Target, YopE regulator from Yersinia: MYSFEQAITQLFQQLSLSIPDTIEPVIGVKVGEFACHITEHPVGQILMFTLPSLDNNDEKETLLSHNIFSQDILKPILSWDEVGGHPVLWNRQPLNSLDNNSLYTQLEMLVQGAERLQTSSLISPPRSFS
Starting binder, a nanobody numbered sequentially along the chain: QVQLQESGGGLVQAGGSLRLSCAASGRTSSVDTMAWFRQTPGKEREFVAAINLSSGNALYADSVKGRLTISRGNAKNTVSLQMNVLKPDDTAVYYCAAFAFRDVVSKVYWGQGTQVTVSS

Here is the predicted structure of the unmutated complex.
Amino acid sequence: MYSFEQAITQLFQQLSLSIPDTIEPVIGVKVGEFACHITEHPVGQILMFTLPSLDNNDEKETLLSHNIFSQDILKPILSWDEVGGHPVLWNRQPLNSLDNNSLYTQLEMLVQGAERLQTSSLISPPRSFS
Amino acid sequence: QVQLQESGGGLVQAGGSLRLSCAASGRTSSVDTMAWFRQTPGKEREFVAAINLSSGNALYADSVKGRLTISRGNAKNTVSLQMNVLKPDDTAVYYCAAFAFRDVVSKVYWGQGTQVTVSS
């Protein structure tokens, strides 16, 4: 059974990062261009999120496909507000599940989801050229 | 080297509204994301909301979605938390956080906190 601090320490070791003297209640890690954030929320669960810059507002149908049902509990969930705000990507797992799914795997799944969002935006139907 | 100053806390009746503000100063050029956390006595600090300063993308804790709104403020390097339909459970010290990415791991800066008290 892991504490949040032990889980973050293990993650940093797997990422070959220096372990800080004090582990803050929220951790920021940059993976490629994605700023990822890791915190315990609610108590006993690890929330990871990234707030990608999607500069287009095309195809809500394409964005919704990221929320297709999956049996992988770490598959990231895409959220946005009703006012047409920008999408956010997050996943969550119990701290007690870390023997089955490491934080490294959770972070990897989050980043892969963010990369697919970028690719889907780039693959959007071409603008009309006549 | 980032300093954060919260304001806007206070006492409000249940169902009321408050607007918190947080201004970042100092070496803010590397700040990518700002967030609000809150803490009640005897409990750990919990996530409330986060916003990317470049895009305005925001994520909310489930317990506050639809009632609280984080946004970029009018002044540069300022974020605000509009808090509507407040409940006694929202009583806490609210802390602003900023994530400064000069490296792979962000430095996290915290404000001193502002008290929000919601009476029934």

Every verdict on binding below was computed from a modelled interface, and the structures are models too; nothing here was measured.

## Trial 1: Ile51Leu

Annotation for Ile51Leu, made on the starting design: predicted affinity-reducing. Ile51 sat in CDR2 and made only slight contact with the target's Leu51. The replacement leucine touched the same residue just as lightly. Both side chains are nonpolar and similar in size, and the contacts do not explain the predicted loss. The starting design stayed the reference.

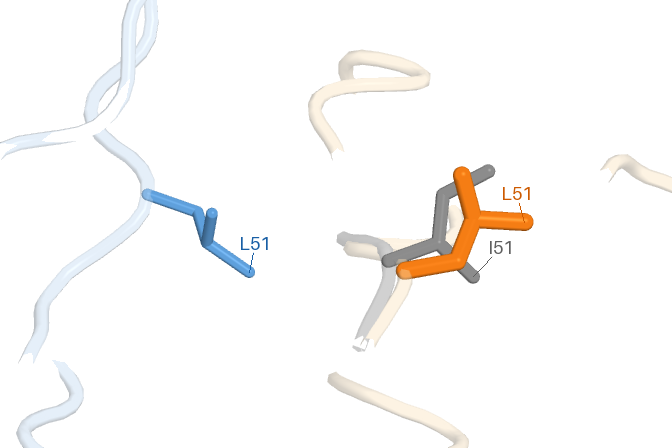
Ile51Leu in close-up beside the target's Leu51, with the old side chain in gray, the new one in orange and the target in blue. Here and below, any dashes link polar atoms that lie close in one sampled model; only those that persist from model to model count as bonds in the text.

## Trial 2: Ala50Phe

For this binder, Ala50Phe was predicted to hinder binding. Ala50, in CDR2, rested against the target's Phe49. Phe50 reached further, touching the target's Val26, His37 and Phe49. Around it, however, binder Phe47 lost its contact with target Phe49, Asn52 lost Leu51, and Asn57 lost a hydrogen bond to the backbone of Pro87. A likely reason is that the bulky ring disturbed its neighbours by more than its own contacts repaid. The swap was dropped.

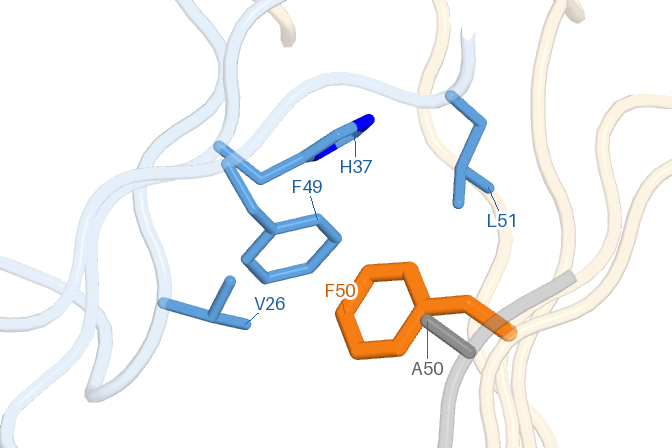
Ala50Phe, shown with the target's Val26, His37, Phe49 and Leu51.

## Trial 3: Asp32Gly + Phe99Tyr

My guess, following the prediction, is that Asp32Gly + Phe99Tyr weakens binding by a wide margin. In the reference, Asp32 in CDR1 skimmed the target's Ala35, while Phe99 in CDR3 lay against Val26 and His37. With both swaps in place, the model no longer gave a trustworthy placement of the binder, so there were no new contacts to read. Tyrosine's added hydroxyl may have suited this largely nonpolar contact poorly, but the pair cannot be separated. The reference was unchanged.

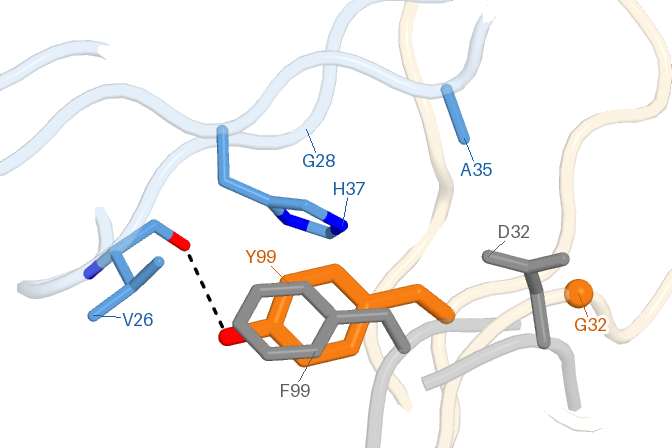
Phe99Tyr and Asp32Gly, shown with the target's Val26, Gly28, Ala35 and His37.

## Trial 4: Ser55Asp + Leu59Thr

Consider Ser55Asp + Leu59Thr, which was predicted to worsen binding greatly. Both positions are in CDR2. Ser55 touched the target's Ser53 and made a hydrogen bond to His86 through its own backbone; Leu59 covered Phe49, Val88 and Trp90. The modelled complex lost its dependable arrangement. Threonine is smaller and more polar than leucine, so it may have covered that nonpolar patch less well, though the aspartate could equally be to blame. Neither swap was kept.

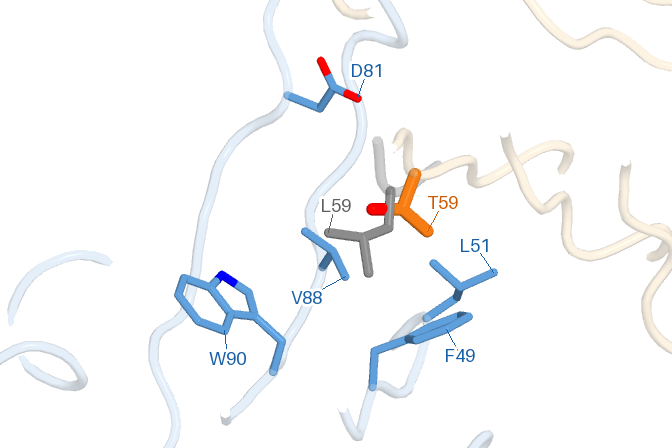
Leu59Thr, shown with the target's Phe49, Leu51, Asp81, Val88 and Trp90.

## Trial 5: Ala50Met + Val105His

Annotation for Ala50Met + Val105His: predicted strongly affinity-reducing. Ala50 still faced the target's Phe49 in the reference, and Val105, in CDR3, lay against Phe12. Once again the model could not settle on a reliable pose. Histidine is more polar than valine and perhaps a poorer partner for a phenylalanine, but methionine's extra bulk at position 50 changed at the same time. The reference remained the starting design.

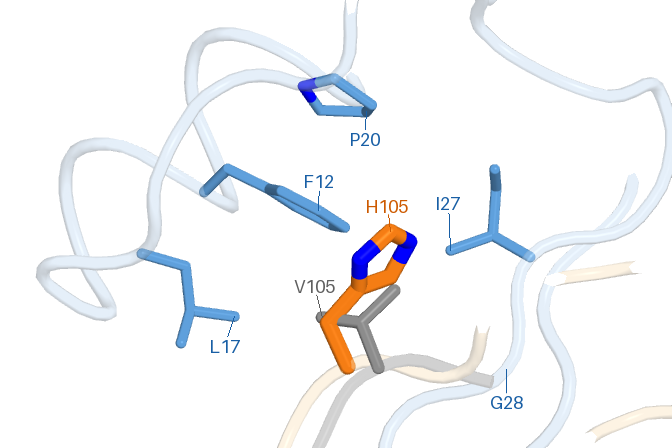
Val105His, shown with the target's Phe12, Leu17, Pro20, Ile27 and Gly28.

## Trial 6: Phe99Leu

For this binder, Phe99Leu was predicted to help binding. In CDR3, Phe99 had touched the target's Val26 and His37; Leu99 kept only Val26. Elsewhere, Val108 gained contact with Glu24, and Leu59 lost Trp90. That tally does not clearly account for the improvement. It does suggest that a nonpolar side chain can serve here without an aromatic ring. Phe99Leu was carried forward, making a new reference.

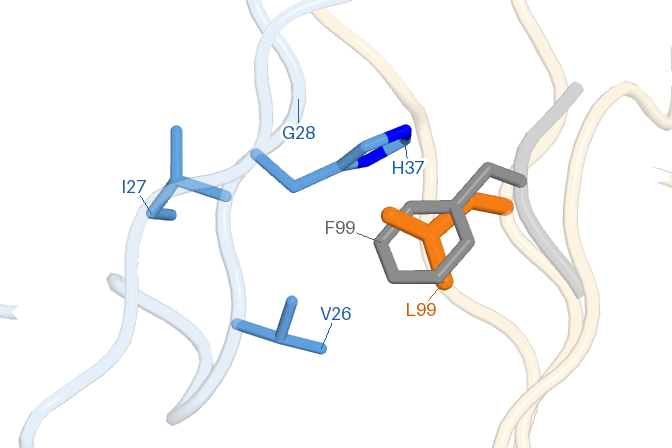
Phe99Leu, shown with the target's Val26, Ile27, Gly28 and His37.

## Trial 7: Thr33Met

My guess, again from the prediction, is that Thr33Met leaves binding about unchanged. Thr33, in CDR1, both touched the target's His37 and hydrogen-bonded to it. Met33 lost that bond but lay against His37 and Phe49, while the neighbouring Asp32 picked up a hydrogen bond to His37. The added nonpolar contact and the neighbour's new bond may have offset what threonine gave up. With no predicted gain, the reference kept Thr33.

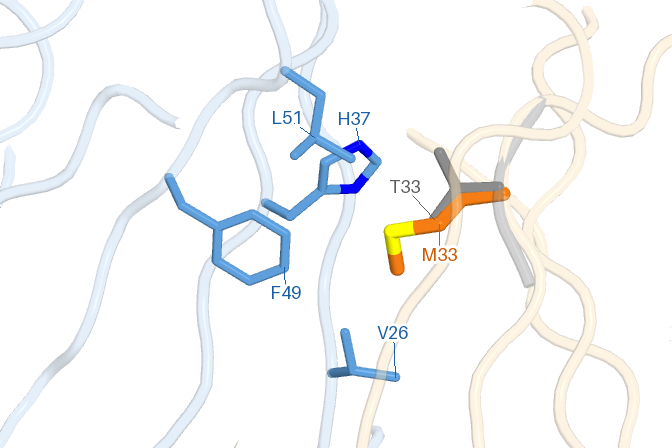
Thr33Met, shown with the target's Val26, His37, Phe49 and Leu51.

## Trial 8: Asp32Tyr + Ser106Asn

Consider Asp32Tyr + Ser106Asn, which was predicted to worsen binding by a large margin. Tyr32 made fuller contact with the target's Ala35 and His37 than Asp32 had. In CDR3, Ser106 had paired with Gly28 backbone to backbone and added a side-chain hydrogen bond to the same backbone; Asn106 kept the first bond and lost the second. Phe101 also lost contact with Gly28 and Val29, and Val108 lost Glu24, though Phe37 gained Pro25. Asparagine's larger side chain may have crowded Gly28, but the two swaps came together. Neither was retained.

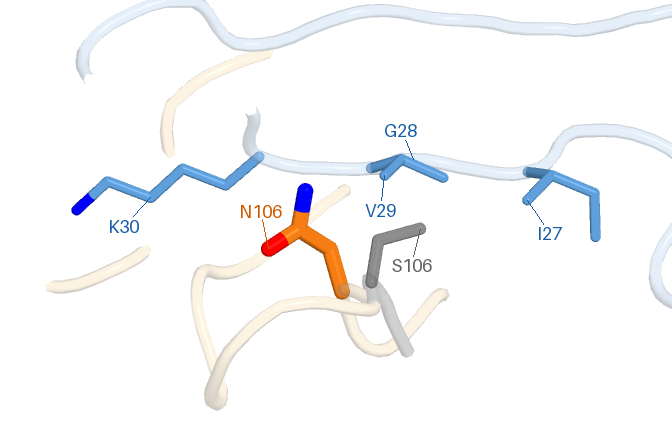
Ser106Asn, shown with the target's Ile27, Gly28, Val29 and Lys30.

## Trial 9: Thr33Leu + Asn57Leu

Annotation for Thr33Leu + Asn57Leu: predicted strongly affinity-reducing. Leu33 lost threonine's hydrogen bond to the target's His37 and only grazed that residue. In CDR2, Asn57 had touched Leu51 and His86 and hydrogen-bonded to the backbones of Pro52 and Pro87; Leu57 kept only the Leu51 contact. Ala50 also lost Phe49, and Ala61 lost His41, while Asp32 gained a hydrogen bond to His37. A nonpolar side chain probably suited the polar surroundings of position 57 poorly, though the share of each swap is unknown. The reference still differed from the start only by Phe99Leu.

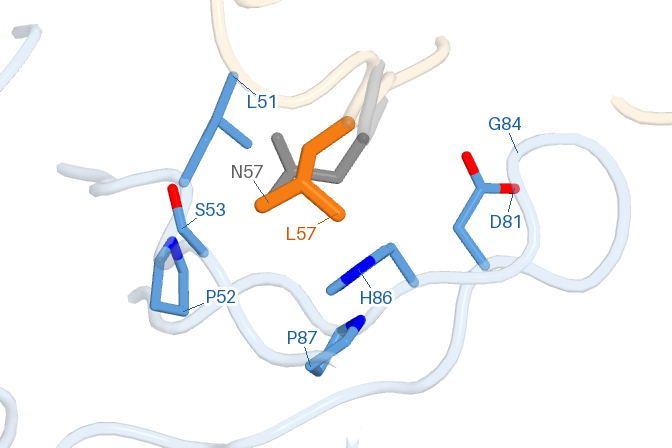
Asn57Leu, shown with the target's Leu51, Pro52, Ser53, Asp81, Gly84, His86 and Pro87.

## Trial 10: Asn57Ser + Ala100Asp

For this binder, Asn57Ser + Ala100Asp was predicted to help binding. Ser57 still touched the target's Leu51 and His86 and kept the hydrogen bond to the backbone of Pro87, giving up the one to Pro52. Nearby, Ser55 gained contact with Ser53 and a hydrogen bond from its own backbone to His86. Position 100, in CDR3, had no steady target contact before or after. Serine may work because it is smaller yet still polar, but the contribution of Asp100 is unexplained. Both swaps joined Phe99Leu in the reference.

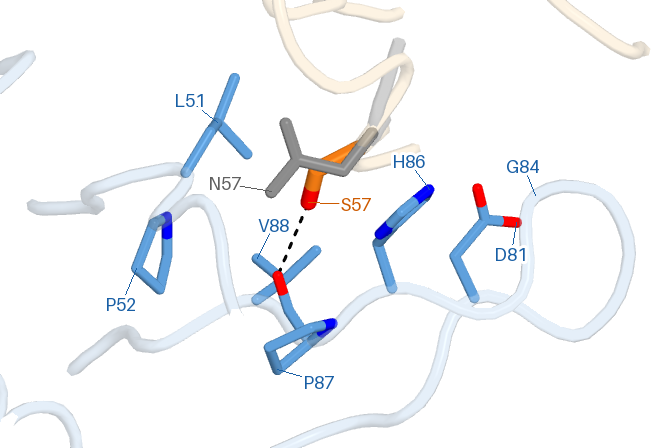
Asn57Ser, shown with the target's Leu51, Pro52, Asp81, Gly84, His86, Pro87 and Val88.

## Trial 11: Ser57Leu + Ser106Asn

My guess, in line with the prediction, is that Ser57Leu + Ser106Asn weakens binding severely. Leu57 touched the target's Leu51, Pro52 and His86 but lost serine's hydrogen bond to the backbone of Pro87. Ser55 also lost its backbone hydrogen bond to His86. Asn106, by contrast, kept every contact Ser106 had made with Gly28. The visible losses therefore lay around position 57, where a larger, nonpolar side chain may be unwelcome, yet the pairing leaves the blame open. The reference was not altered.

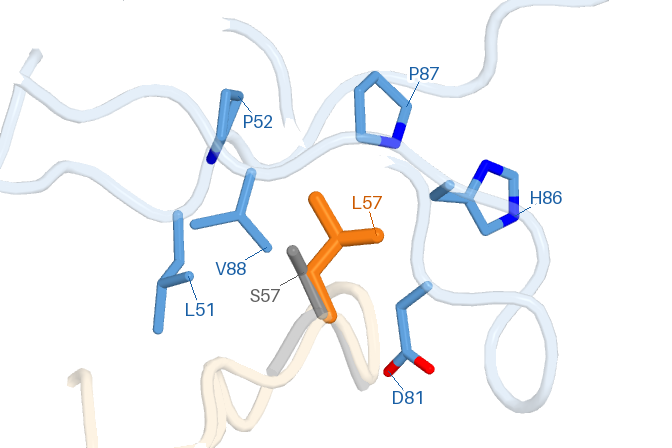
Ser57Leu, shown with the target's Leu51, Pro52, Asp81, His86, Pro87 and Val88.

## Trial 12: Ser55Gly

Consider Ser55Gly, which was predicted to leave binding about where it was. Gly55 lost the contact with the target's Ser53 but kept the hydrogen bond to His86. That bond comes from the binder's backbone, which probably explains why it survived without the side chain. Phe101 gained contact with His37, while Ser57 lost its hydrogen bond to the backbone of Pro87. Ser55 stayed in the reference.

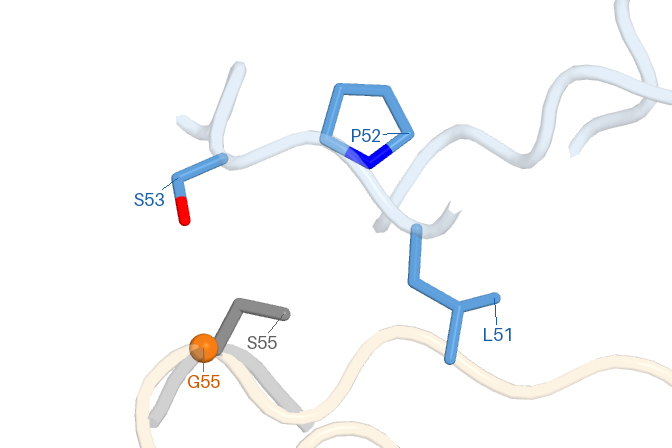
Ser55Gly, shown with the target's Leu51, Pro52 and Ser53.

## Trial 13: Ser106Arg

Annotation for Ser106Arg: predicted strongly affinity-reducing. Ser106 lay against the target's Gly28, held by a backbone-to-backbone hydrogen bond and another from its side chain. With arginine there, the model returned no believable pose. Arginine is far larger than serine and carries a charge, so it probably could not fit so close to Gly28. This was a single swap, so the predicted loss belongs to it alone. It was discarded.

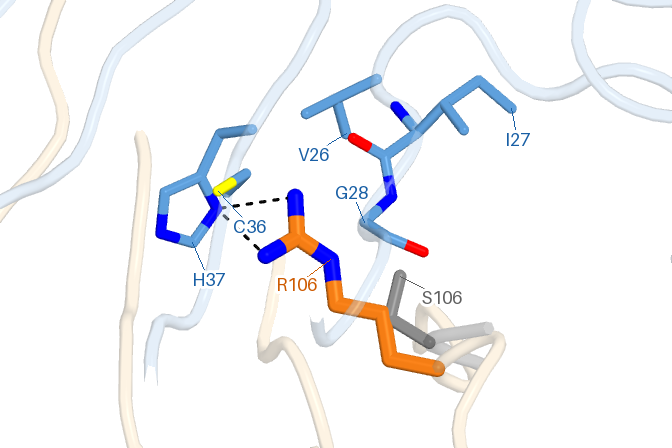
Ser106Arg, shown with the target's Val26, Ile27, Gly28, Cys36 and His37.

## Trial 14: Ser55Thr + Ser57Gly

For this binder, Ser55Thr + Ser57Gly was predicted to be roughly binding-neutral. Thr55 preserved both the contact with the target's Ser53 and the backbone hydrogen bond to His86. Gly57 only skimmed Leu51, Asp81 and His86 and lost the hydrogen bond to Pro87. Binder Phe47 also let go of the target's Leu47 and Phe49. Those losses would suggest a cost, so the contacts do not explain the even result. The reference kept both serines.

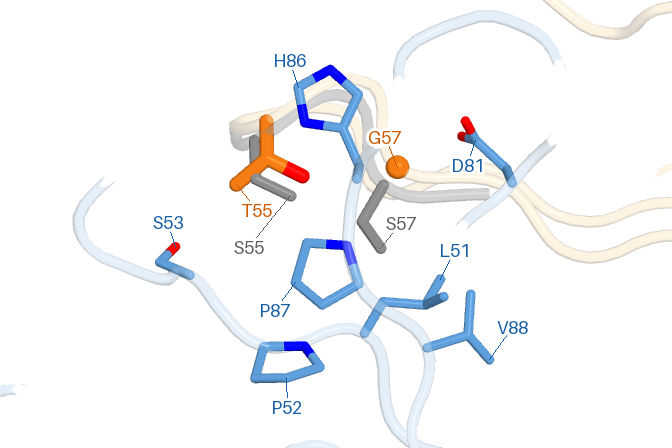
Ser57Gly and Ser55Thr, shown with the target's Leu51, Pro52, Ser53, Asp81, His86, Pro87 and Val88.

## Trial 15: Asp32Glu + Gly56Val

My guess, taken from the prediction, is that Asp32Glu + Gly56Val strengthens binding. Asp32 had only brushed the target's Ala35 and His37, whereas Glu32 formed a salt bridge with Lys30. In CDR2, Val56 made firmer contact with His86 than Gly56 had. Asn52 gained Pro126, and the side chains of Ser54 and Ser55 gained hydrogen bonds to the backbones of Arg127 and Leu51; binder Phe47 lost target Leu47. The opposite charges of Glu32 and Lys30 offer a plausible reason, but valine's share was not isolated. Both swaps entered the reference.

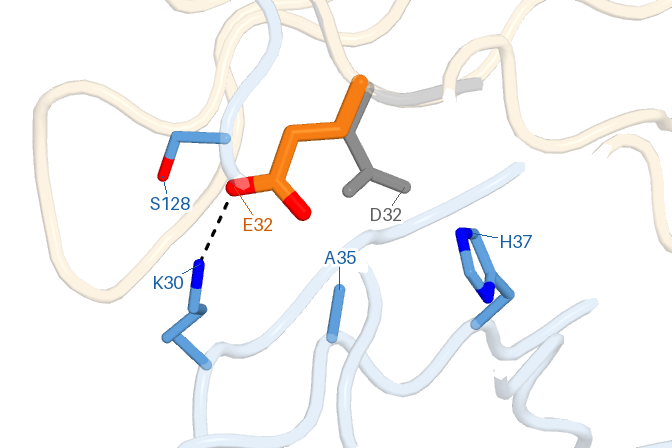
Asp32Glu, shown with the target's Lys30, Ala35, His37 and Ser128.

## Trial 16: Ser30Lys + Thr33Arg

Consider Ser30Lys + Thr33Arg, which was predicted to worsen binding drastically. Both positions are in CDR1. Ser30 had no steady target contact, while Thr33 touched the target's His37 and hydrogen-bonded to it. The changed binder could not be placed with any confidence. Arginine's size and charge may have been ill suited to threonine's place, but lysine arrived with it. Neither went forward.

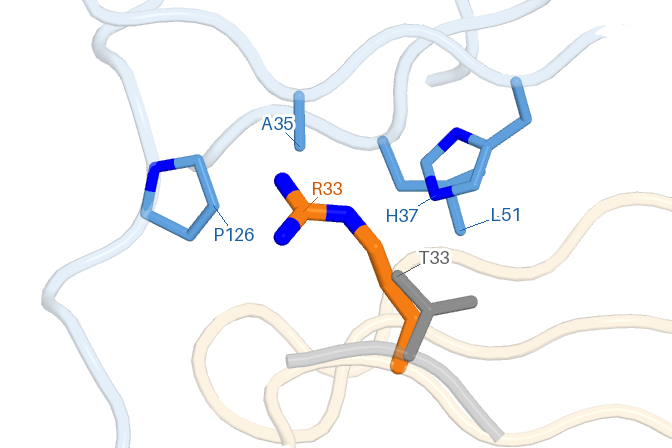
Thr33Arg, laid onto the earlier design's pose, with the target's Ala35, His37, Leu51 and Pro126.

## Trial 17: Ser57Tyr

Annotation for Ser57Tyr: predicted affinity-reducing. In this reference, Ser57 touched the target's Leu51 and hydrogen-bonded to the backbones of Pro52 and Pro87. Tyr57 touched Leu51, Pro52, His86 and Pro87 but lost both bonds. Asn52 lost Pro126, and Ser54 and Ser55 lost their hydrogen bonds to Arg127 and Leu51, while Arg45 gained Pro25. The large ring probably unsettled its neighbours. Ser57 was kept.

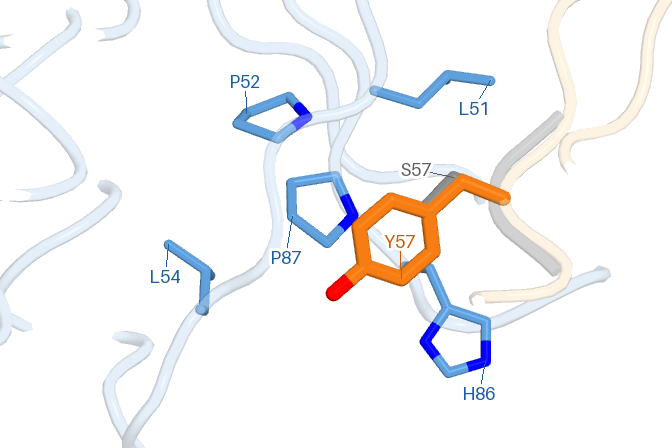
Ser57Tyr, shown with the target's Leu51, Pro52, Leu54, His86 and Pro87.

## Trial 18: Ala58Leu + Leu99Gly

For this binder, Ala58Leu + Leu99Gly was predicted to hinder binding severely. Ala58, in CDR2, lightly touched the target's Leu51, Asp81 and Val88, and Leu99 covered Val26. The model lost any dependable pose. Glycine has no side chain with which to cover Val26, a possible cause, although leucine's bulk at position 58 cannot be excluded. The reference stood.

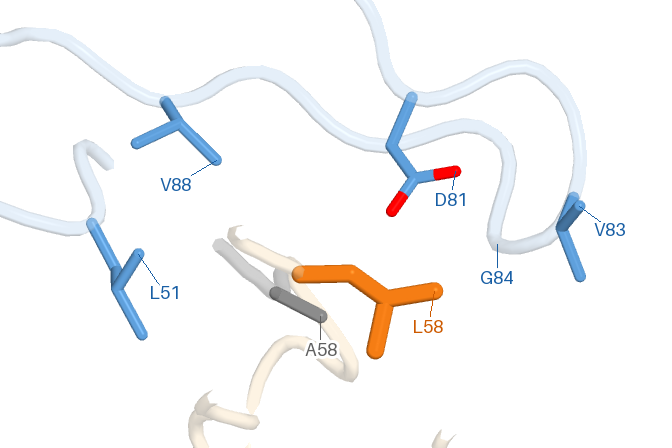
Ala58Leu, shown with the target's Leu51, Asp81, Val83, Gly84 and Val88.

## The final design

The overall best was the reference from trial 15, carrying Asp32Glu, Gly56Val, Asn57Ser, Phe99Leu and Ala100Asp. It was predicted to bind far better than the start.

Final binder: QVQLQESGGGLVQAGGSLRLSCAASGRTSSVETMAWFRQTPGKEREFVAAINLSSVSALYADSVKGRLTISRGNAKNTVSLQMNVLKPDDTAVYYCAALDFRDVVSKVYWGQGTQVTVSS

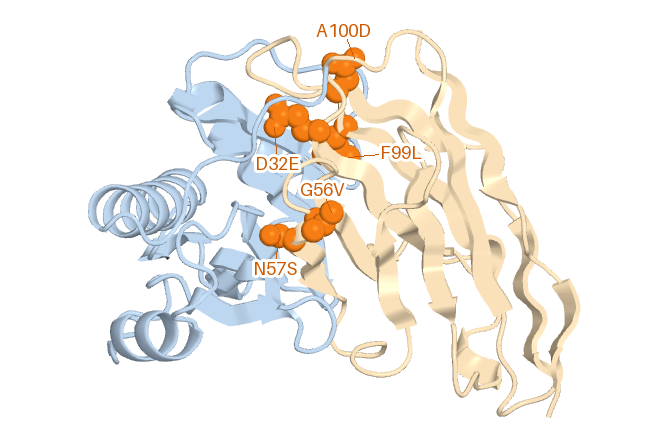
The whole final complex, with the target in pale blue, the binder in pale orange and the side chains that differ from the start as orange spheres.

## What this target wants from a binder

The predictions favored a nonpolar core with polar contacts around it. Binder Phe47, Ala50 and Leu59 met the target's Phe49 and its neighbours, and position 50 seemed to want a small side chain: phenylalanine was predicted worse, and methionine failed in a pair. At 99, leucine was favored over phenylalanine against Val26; tyrosine and glycine appeared only in failed pairs. Phe101 and Val105 added further nonpolar contact, the latter with Phe12 and Leu17.

Position 106 favored serine beside Gly28. Arginine was predicted to be very costly, and asparagine appeared in two failed pairs. Position 57 favored something small: serine did well, glycine was tolerated alongside Ser55Thr, tyrosine was worse, and leucine failed in two pairs. Position 55 was forgiving of glycine, but aspartate fell in a failed pair.

Charge was best matched to the target: Glu32 with Lys30, and Asp62 with Arg92. At 33, threonine or methionine served about equally, while leucine and arginine were seen only in failed pairs. Above all, the predictions warned against bulk beside Gly28 and around positions 50 and 57, where new contacts did not make up for disturbed neighbours.